The target is a DUF1823 domain-containing protein from Cyanophyceae.

Target sequence: MAEITENSLPPLNKATLWGIIRQEISDEVVNALIAYYLGYRCNGDRQGWDLSSVEPSWAQEYPEPPNFIENRPPTVKLTRSIPAENKQLLKEQLGFTGYRIGEFTPRHTRRATAVNWLLSYMVIHGIPLT

Starting nanobody, numbered sequentially along its chain: QVQLVETGGGLVQTGGSLRLSCKASGRTSSIYFYGWFRQAPGKERDFVAKILTIFSPPTYADSVKGRFTISRDNASNMVYLLMNNLKPEDTAVYYCAAATPLAKDSNNAENYDYWGQGTQVTVSS

Backbone model:
């Protein structure tokens, strides 16, 4: 069960993950989901980012959450952080085998990466896919 | 359905402060963005501020950064806009707005599904 069920972000479930893949969920929400699970939080005065729960290499390279959908470097860092045993979760958990040739764009590929990373996070932290 | 009701508008002198409140009611569990927009006479609704989540910083239009603060209280379903150091150009009808997660830009008024009736803010010189 996910501890993050606030109204502010969609829950980690099949509907959300497919919504990311199908571009039904905005880039803003996708970026916010990844940032939240990477540990980014606002300061107590709400004037910036509290990085105390962010892994140091992420915090040093990205003191503010990057745009995972428009920028390749943060997406590459996400991909490299996925454990080898979790690299096939898109197919294994969602049955997603890839975009069609007419749909093959960097934005689609980065959304697929975001979903695989979120699935990997869920597996590592024992969050069932519902 | 979601209903939004703004309060707190009024007349204030240049340099003054006002706090706008927005009460959200109805099926609010599907709402991810709350925003404030404003409309001066003869102009389109302009983005003022938005808040996605209580654990990330809000976003502001450049013209209000450092003077305005948006906040939300999920327990009470309230959204606030604290406006400090008001200027005559801040005179407008202020609208609270709410949106579900969309693939579109949440700074754009067209992408908000629910709107309040508006509250007048008048800043005298």
């Amino acid at each position: 069960m996910a501890e993050i069920t606030e109204n502010s972000l969609p829950p980690l479930n099949k509907a959300t993950l497919w919504g990311i893949i199908r571009q039904e969920i905005s880039d803003e929400v996708v970026n916010a989901l990844i940032a939240y699970y990477l540990g980014y939080r606002c300061n107590g005065d709400r004037q910036g980012w509290d990085l105390s729960s962010v892994e140091p290499s992420w915090a040093q390279e990205y003191p503010e959450p990057p745009n995972f959908i428009e920028n390749r470097p943060p997406t590459v860092k996400l991909t490299r952080s996925i454990p080898a045993e979790n690299k096939q979760l898109l197919k294994e958990q969602l049955g997603f085998t890839g975009y069609r040739i007419g749909e093959f764009t960097p934005r689609h590929t980065r959304r697929a990466t975001a979903v695989n990373w979120l699935l990997s996070y869920m597996v590592i932290h024992g969050i069932p896919l519902t | 359905q979601v209903q939004l009701v703004e309060t707190g508008g009024g007349l204030v002198q240049t340099g003054g402060s006002l706090r706008l409140s927005c009460k959200a009611s109805g099926r609010t569990s599907s709402i991810y963005f709350y925003g404030w927009f404003r409309q001066a006479p003869g102009k389109e609704r302009d983005f003022v501020a938005k808040i996605l989540t209580i654990f990330s910083p809000p976003t502001y239009a450049d013209s209000v950064k450092g003077r305005f603060t948006i906040s939300r209280d999920n327990a009470s379903n309230m959204v606030y806009l604290l406006m400090n150091n008001l200027k005559p150009e801040d005179t407008a009808v202020y609208y609270c707005a709410a949106a579900t997660p969309l693939a579109k830009d949440s700074n754009n008024a067209e992408n908000y599904d629910y709107w309040g009736q508006g509250t007048q803010v008048t800043v005298s010189s």

Every structure and outcome here is a computed prediction, and none has been tested by experiment.

## Step 1: position 101

Q: The starting nanobody is the working design. It has no reliably modelled position on the target, so its contacts are unknown. If we change its CDR3 residue Pro101 to Val, do we lose predicted affinity?

A: Yes, predicted affinity falls, and the placement stays uncertain. Proline restricts the backbone, so replacing it may make the loop floppier. Pro101 stays.

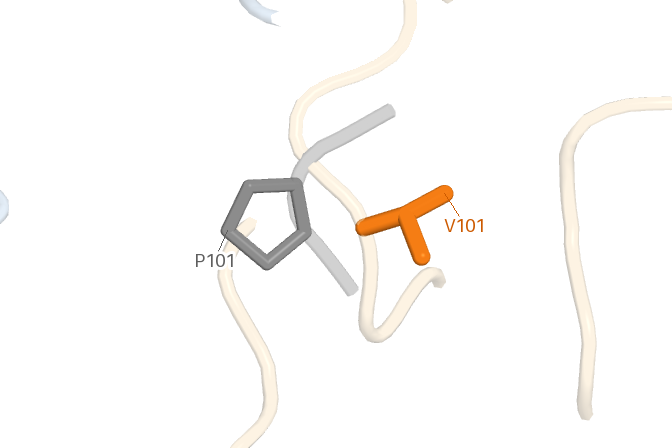
Pro101 to Val, with no target residue near enough to draw; close-ups show the old side chain in gray, the new in orange and target residues in blue. Throughout, dashed lines are the polar contacts of just the one model drawn; some don't hold up in repeat predictions, and the text doesn't count them.

## Step 2: position 57

Q: The binder's Pro57, in CDR2, has no known partner. With Pro57 to Tyr, is predicted binding tightened or loosened?

A: Seemingly neither. The tyrosine rests against the target's Trp49, a natural pairing of aromatic rings, but the contact brings no clear gain and the change is not kept.

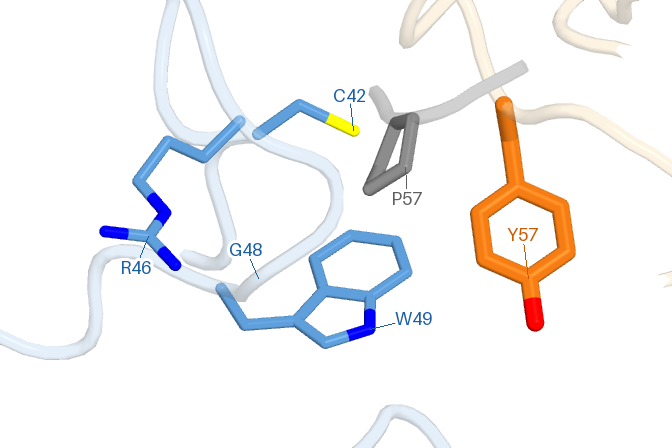
Pro57 to Tyr, with the target's Cys42, Arg46, Gly48 and Trp49.

## Step 3: position 103

Q: The contacts of Ala103, in the binder's CDR3, are undetermined. Does Ala103 to Asp raise, lower or preserve predicted binding?

A: It lowers it, and no dependable pose emerges. The target's binding site has several acidic residues, which might repel an added negative charge. Ala103 stays.

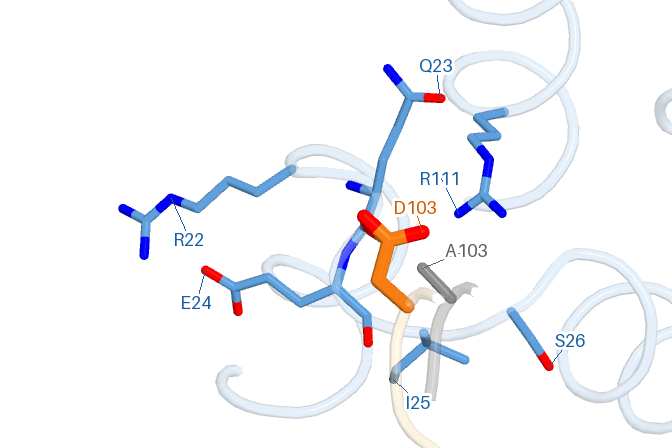
Ala103 to Asp, with target residues including Gln23, Glu24, Ile25 and Ser26.

## Step 4: position 106

Q: Ser106, also in CDR3, has no established contact. Is Ser106 to Lys likely to harm predicted binding?

A: No, it is likely neutral. Lysine could pair with an acidic target residue, but the model is too unsure of the pose to show that. The working design is unchanged.

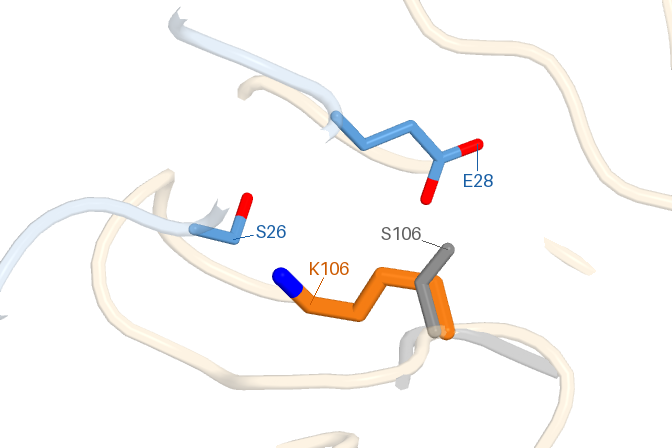
Ser106 to Lys, with the target's Ser26 and Glu28.

## Step 5: position 54

Q: We cannot yet say what the binder's Ile54, in CDR2, touches. If we change Ile54 to Tyr, do we lose predicted affinity?

A: Yes, it falls. A large ring with a polar tip may fit less well than a compact hydrocarbon, though the docking remains too doubtful to tell. Ile54 is retained.

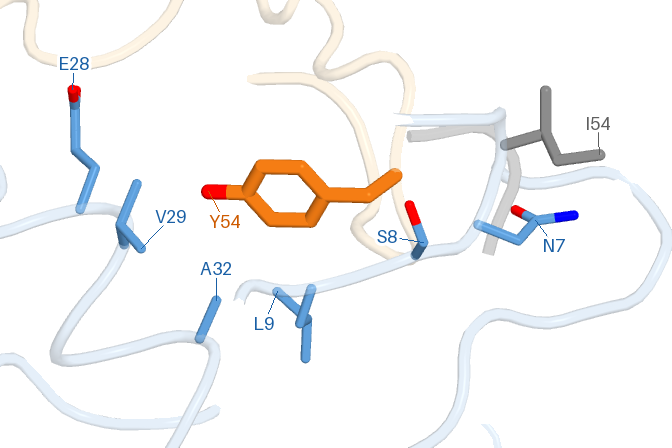
Ile54 to Tyr, with target residues including Leu9, Glu28, Val29 and Ala32.

## Step 6: position 32

Q: The binder's Tyr32 lies in CDR1, with its partners unresolved. With Tyr32 to Lys, is modelled binding tightened or loosened?

A: Loosened, by the look of it. A long, charged chain replaces the ring, but there are no trustworthy contacts to explain the loss. The change is dropped.

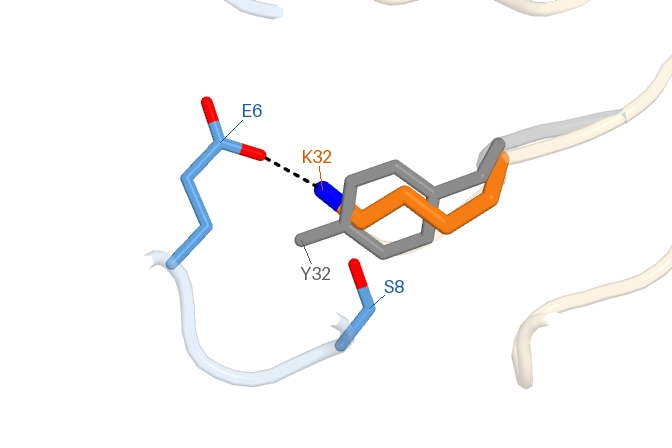
Tyr32 to Lys, with the target's Glu6 and Ser8.

## Step 7: position 101

Q: The binder's Pro101 still has no assigned contacts. Does Pro101 to Tyr raise, lower or preserve predicted binding?

A: It lowers it, with the pose still unsettled. Both valine and tyrosine fare worse here, which suggests that proline's hold on the backbone matters. Pro101 stays.

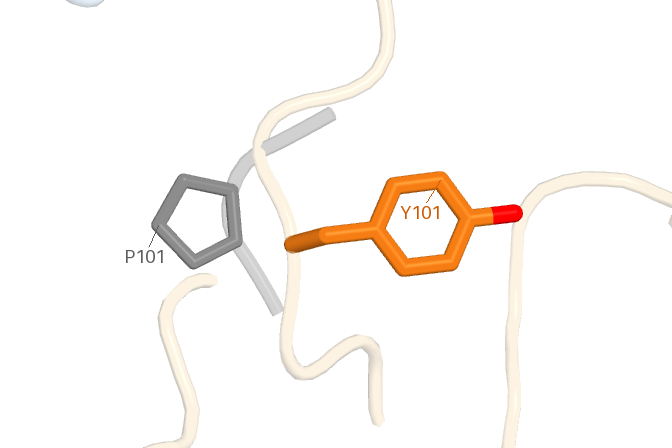
Pro101 to Tyr, with no target residue close enough to show.

## Step 8: positions 32, 56 and 106

Q: This step changes one residue in each CDR, none with known contacts. Are Tyr32 to Leu, Ser56 to Asn and Ser106 to Pro together likely to harm predicted binding?

A: Yes, they are likely harmful. The binder finds no convincing placement, and the loss cannot be assigned to any one change. All three are discarded.

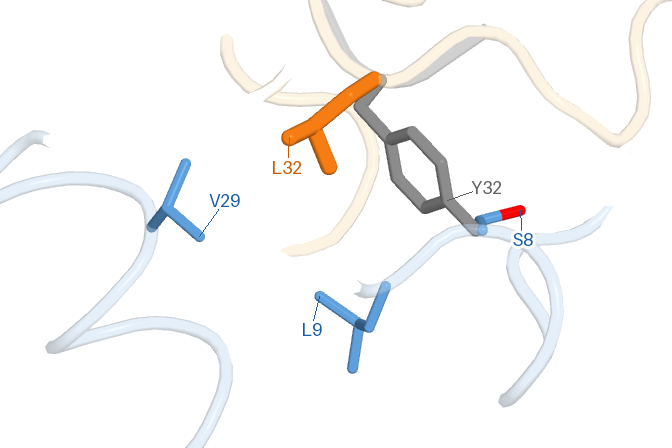
Tyr32 to Leu, with the target's Ser8, Leu9 and Val29.

## Step 9: positions 50, 56 and 105

Q: The binder's Lys50 and Ser56 in CDR2, and Asp105 in CDR3, have no defined partners. If we change Lys50 to Leu, Ser56 to Met and Asp105 to Arg, do we lose predicted affinity?

A: Yes, it falls. The set removes one charge, reverses another and adds hydrophobic bulk, and the uncertain pose cannot tell us which matters. None is kept.

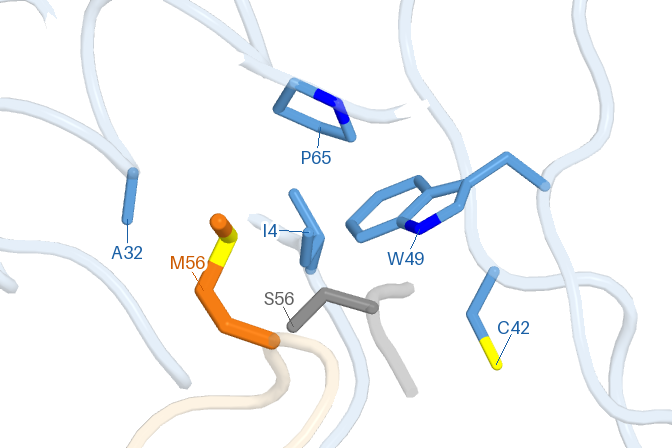
Ser56 to Met, with target residues including Ala32, Cys42 and Trp49.

## Step 10: position 102

Q: What the binder's Leu102 touches from CDR3 is unclear. With Leu102 to Glu, is predicted binding tightened or loosened?

A: Loosened, it appears, and again without a firm pose. As with Asp103, an extra acid in this loop may suit the target poorly, and a hydrophobic side chain is lost too. Leu102 stays.

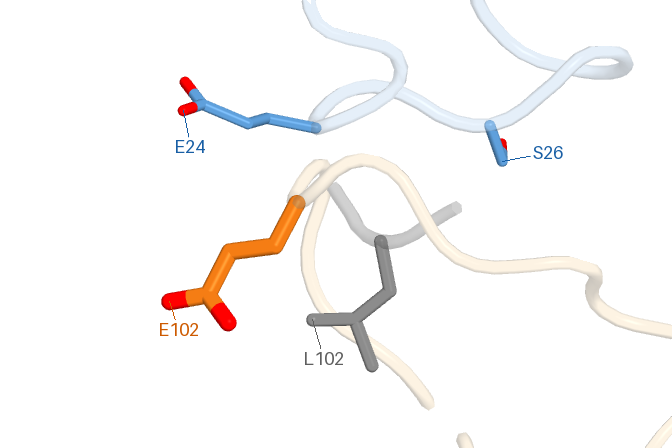
Leu102 to Glu, with the target's Glu24 and Ser26.

## Step 11: position 32

Q: The binder's Tyr32 still lacks known contacts. Does Tyr32 to Leu, on its own, raise, lower or preserve predicted binding?

A: It lowers it, for reasons the unresolved pose does not reveal. This change may therefore account for some of the loss in step 8. The starting nanobody remains the working design.

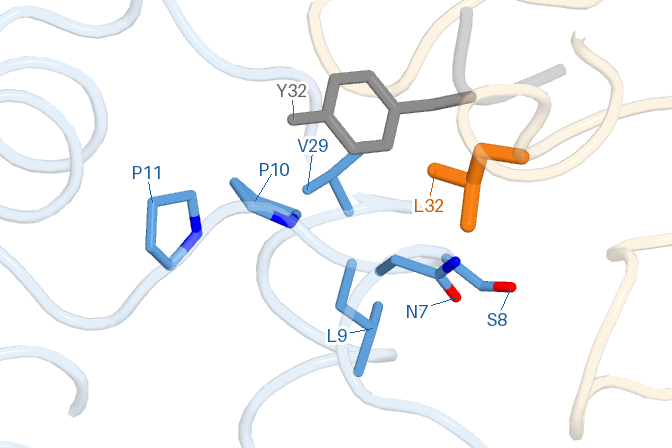
Tyr32 to Leu, with target residues including Ser8, Leu9, Pro10 and Val29.

## Step 12: position 57

Q: The binder's Pro57 has no identified partner in the working design. Is Pro57 to Ile likely to harm predicted binding?

A: No, it is likely beneficial, and by a large margin. Ile57 makes no consistent contact with the target, so direct packing does not explain the gain. It may reshape CDR2, but losing proline cannot be the whole reason, since tyrosine gave no gain. Ile57 enters the working design.

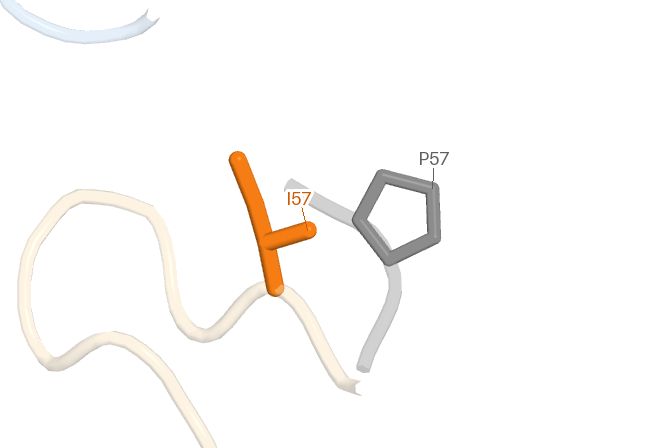
Pro57 to Ile, with no target residue within drawing range.

## Step 13: position 32

Q: In the working design, the binder's Tyr32 now lies against the target's loop residues Ser8, Leu9 and Pro10. If we change Tyr32 to Ser, do we lose predicted affinity?

A: No, we gain it. Ser32 only grazes the target's Ser8, and the binder shifts. Its Pro101 now packs against the target's Leu9 and Pro10, while its Ile54 loses contact with the target's Ala32.

A very small side chain may leave room for Pro101 to reach this hydrophobic spot. The bulkier lysine and leucine might not, although they were tried before Ile57 was present. Ser32 is carried forward.

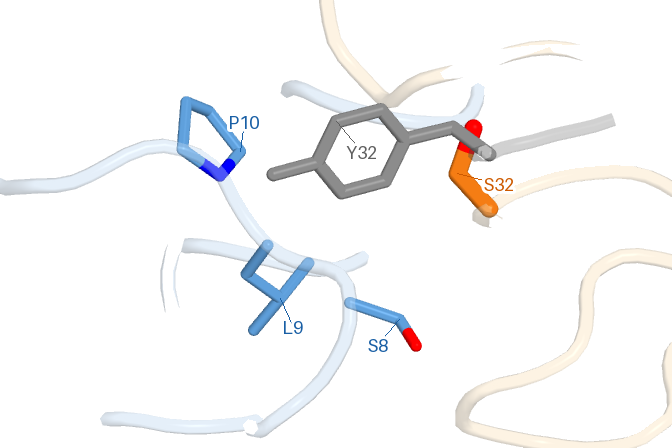
Tyr32 to Ser, with the target's Ser8, Leu9 and Pro10.

## Step 14: position 103

Q: The binder's Ala103 lightly brushes the target's Glu24 and Ser26. With Ala103 to Val, is predicted binding tightened or loosened?

A: Tightened, by the look of it. Val103 forms a backbone-to-backbone hydrogen bond with the target's Ser26, although the binder's Ile31 loses a backbone hydrogen bond to the target's Ser8. Valine favors an extended backbone, which may align the new bond without placing a charge near Glu24, as aspartate would. Val103 is kept.

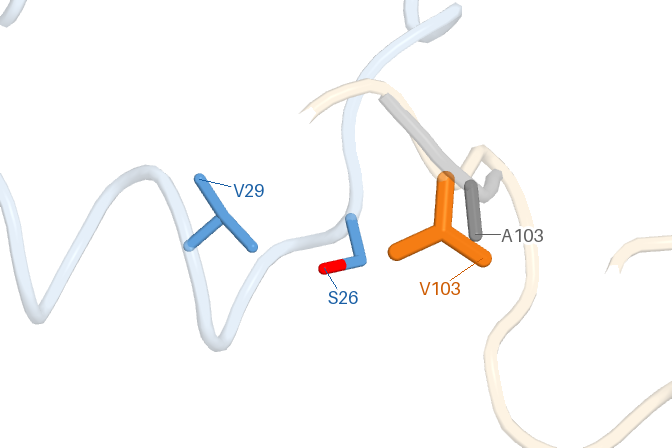
Ala103 to Val, with the target's Ser26 and Val29.

## Step 15: positions 32, 101 and 106

Q: The binder's Ser32 skims the target's Ser8, its Pro101 packs against Ser8, Leu9 and Pro10, and its Ser106 just reaches Ser26 and Glu28. Do Ser32 to Thr, Pro101 to Phe and Ser106 to Arg together raise, lower or preserve predicted binding?

A: They lower it sharply, and the model can no longer place the binder reliably. Phe101 is a reasonable suspect, given the earlier losses on replacing this proline, but all three side chains grow and none is tested alone. The set is rejected.

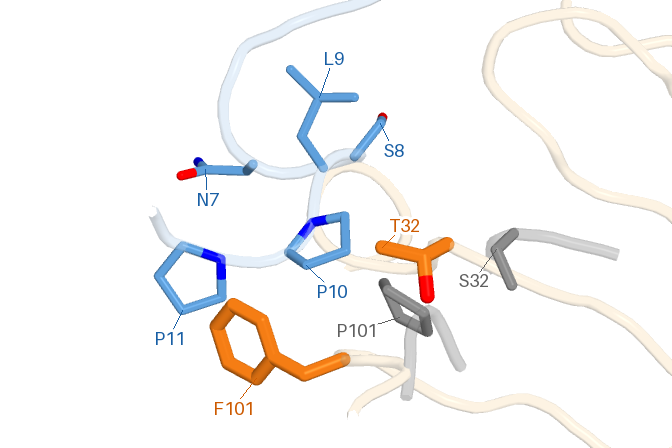
Pro101 to Phe and Ser32 to Thr, with the target's Asn7, Ser8, Leu9, Pro10 and Pro11.

## Step 16: positions 30, 31 and 56

Q: In CDR1, the binder's Ser30 faintly touches the target's Asn7 and Ser8, and its Ile31 grazes Ser8. In CDR2, its Ser56 rests on the target's Arg46. Are Ser30 to Asn, Ile31 to Val and Ser56 to Val together likely to harm predicted binding?

A: No, they are likely beneficial. Asn30 and Val31 keep the same light contacts. Val56 makes a backbone hydrogen bond to the target's Gln47, and the binder's Phe55 gains packing against the target's Tyr40. The new contacts hint at a better seated CDR2, but the credit belongs to the set. All three are kept.

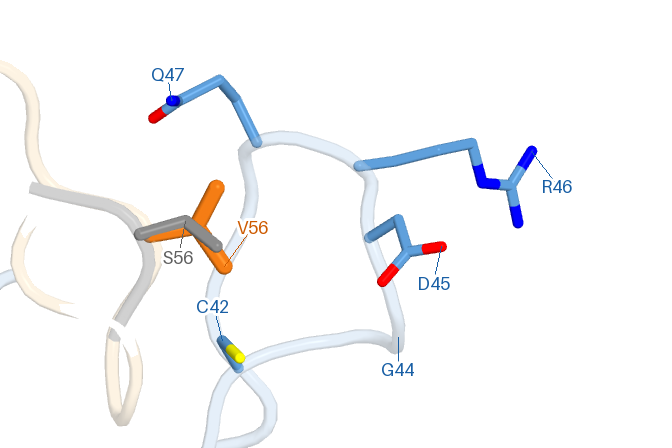
Ser56 to Val, with the target's Cys42, Gly44, Asp45, Arg46 and Gln47.

## The resulting design

The best design overall comes from step 16 and carries Asn30, Val31, Ser32, Val56, Ile57 and Val103. It is predicted to bind far better than the start, with a confidently modelled interface.

Final sequence: QVQLVETGGGLVQTGGSLRLSCKASGRTSNVSFYGWFRQAPGKERDFVAKILTIFVIPTYADSVKGRFTISRDNASNMVYLLMNNLKPEDTAVYYCAAATPLVKDSNNAENYDYWGQGTQVTVSS

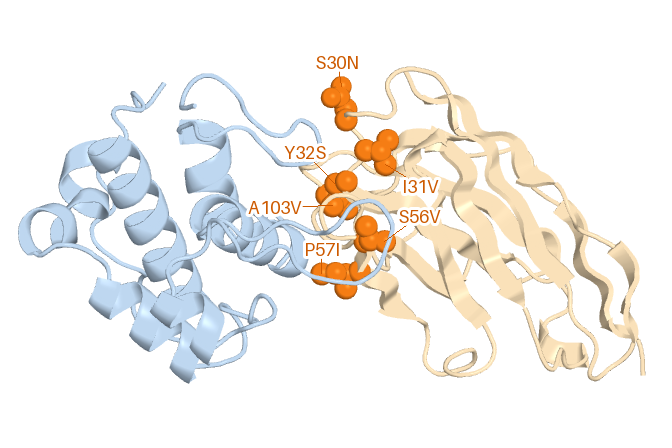
The whole final complex, with the target in pale blue, the binder in pale orange and the side chains that differ from the start as orange spheres.

## What this target wants

The predictions favor a hydrophobic CDR2. The binder's Phe55 lies against the target's helix at Ala32, Ala35 and Tyr36, and against Tyr40 and Trp49. Its Ile54 packs against the target's Glu6, Leu9 and Tyr36. Its Ile57 reaches the target's Trp49 in the final model, though tyrosine made that contact without benefit.

In CDR3, they favor proline at 101 against the target's Ser8, Leu9 and Pro10, with a small serine at CDR1 position 32. Leucine at 102 covers the target's Ile25, valine suits 103, and the binder's Lys104 rests on the target's Glu24.

Polar contacts complete the modelled interface. Backbone hydrogen bonds join the binder's Ser29, Val56 and Val103 to the target's Ser8, Gln47 and Ser26, respectively. The target's Glu28 forms a salt bridge with the binder's Lys50 and packs against its Phe33, suggesting that a positive charge and a ring are worth keeping there.

The predictions disfavor acids at binder positions 102 and 103, replacing Pro101, tyrosine at 54, and lysine or leucine at 32. The binder's framework Asp73 remains close to the target's Asp45, a possible repulsion that no step tests.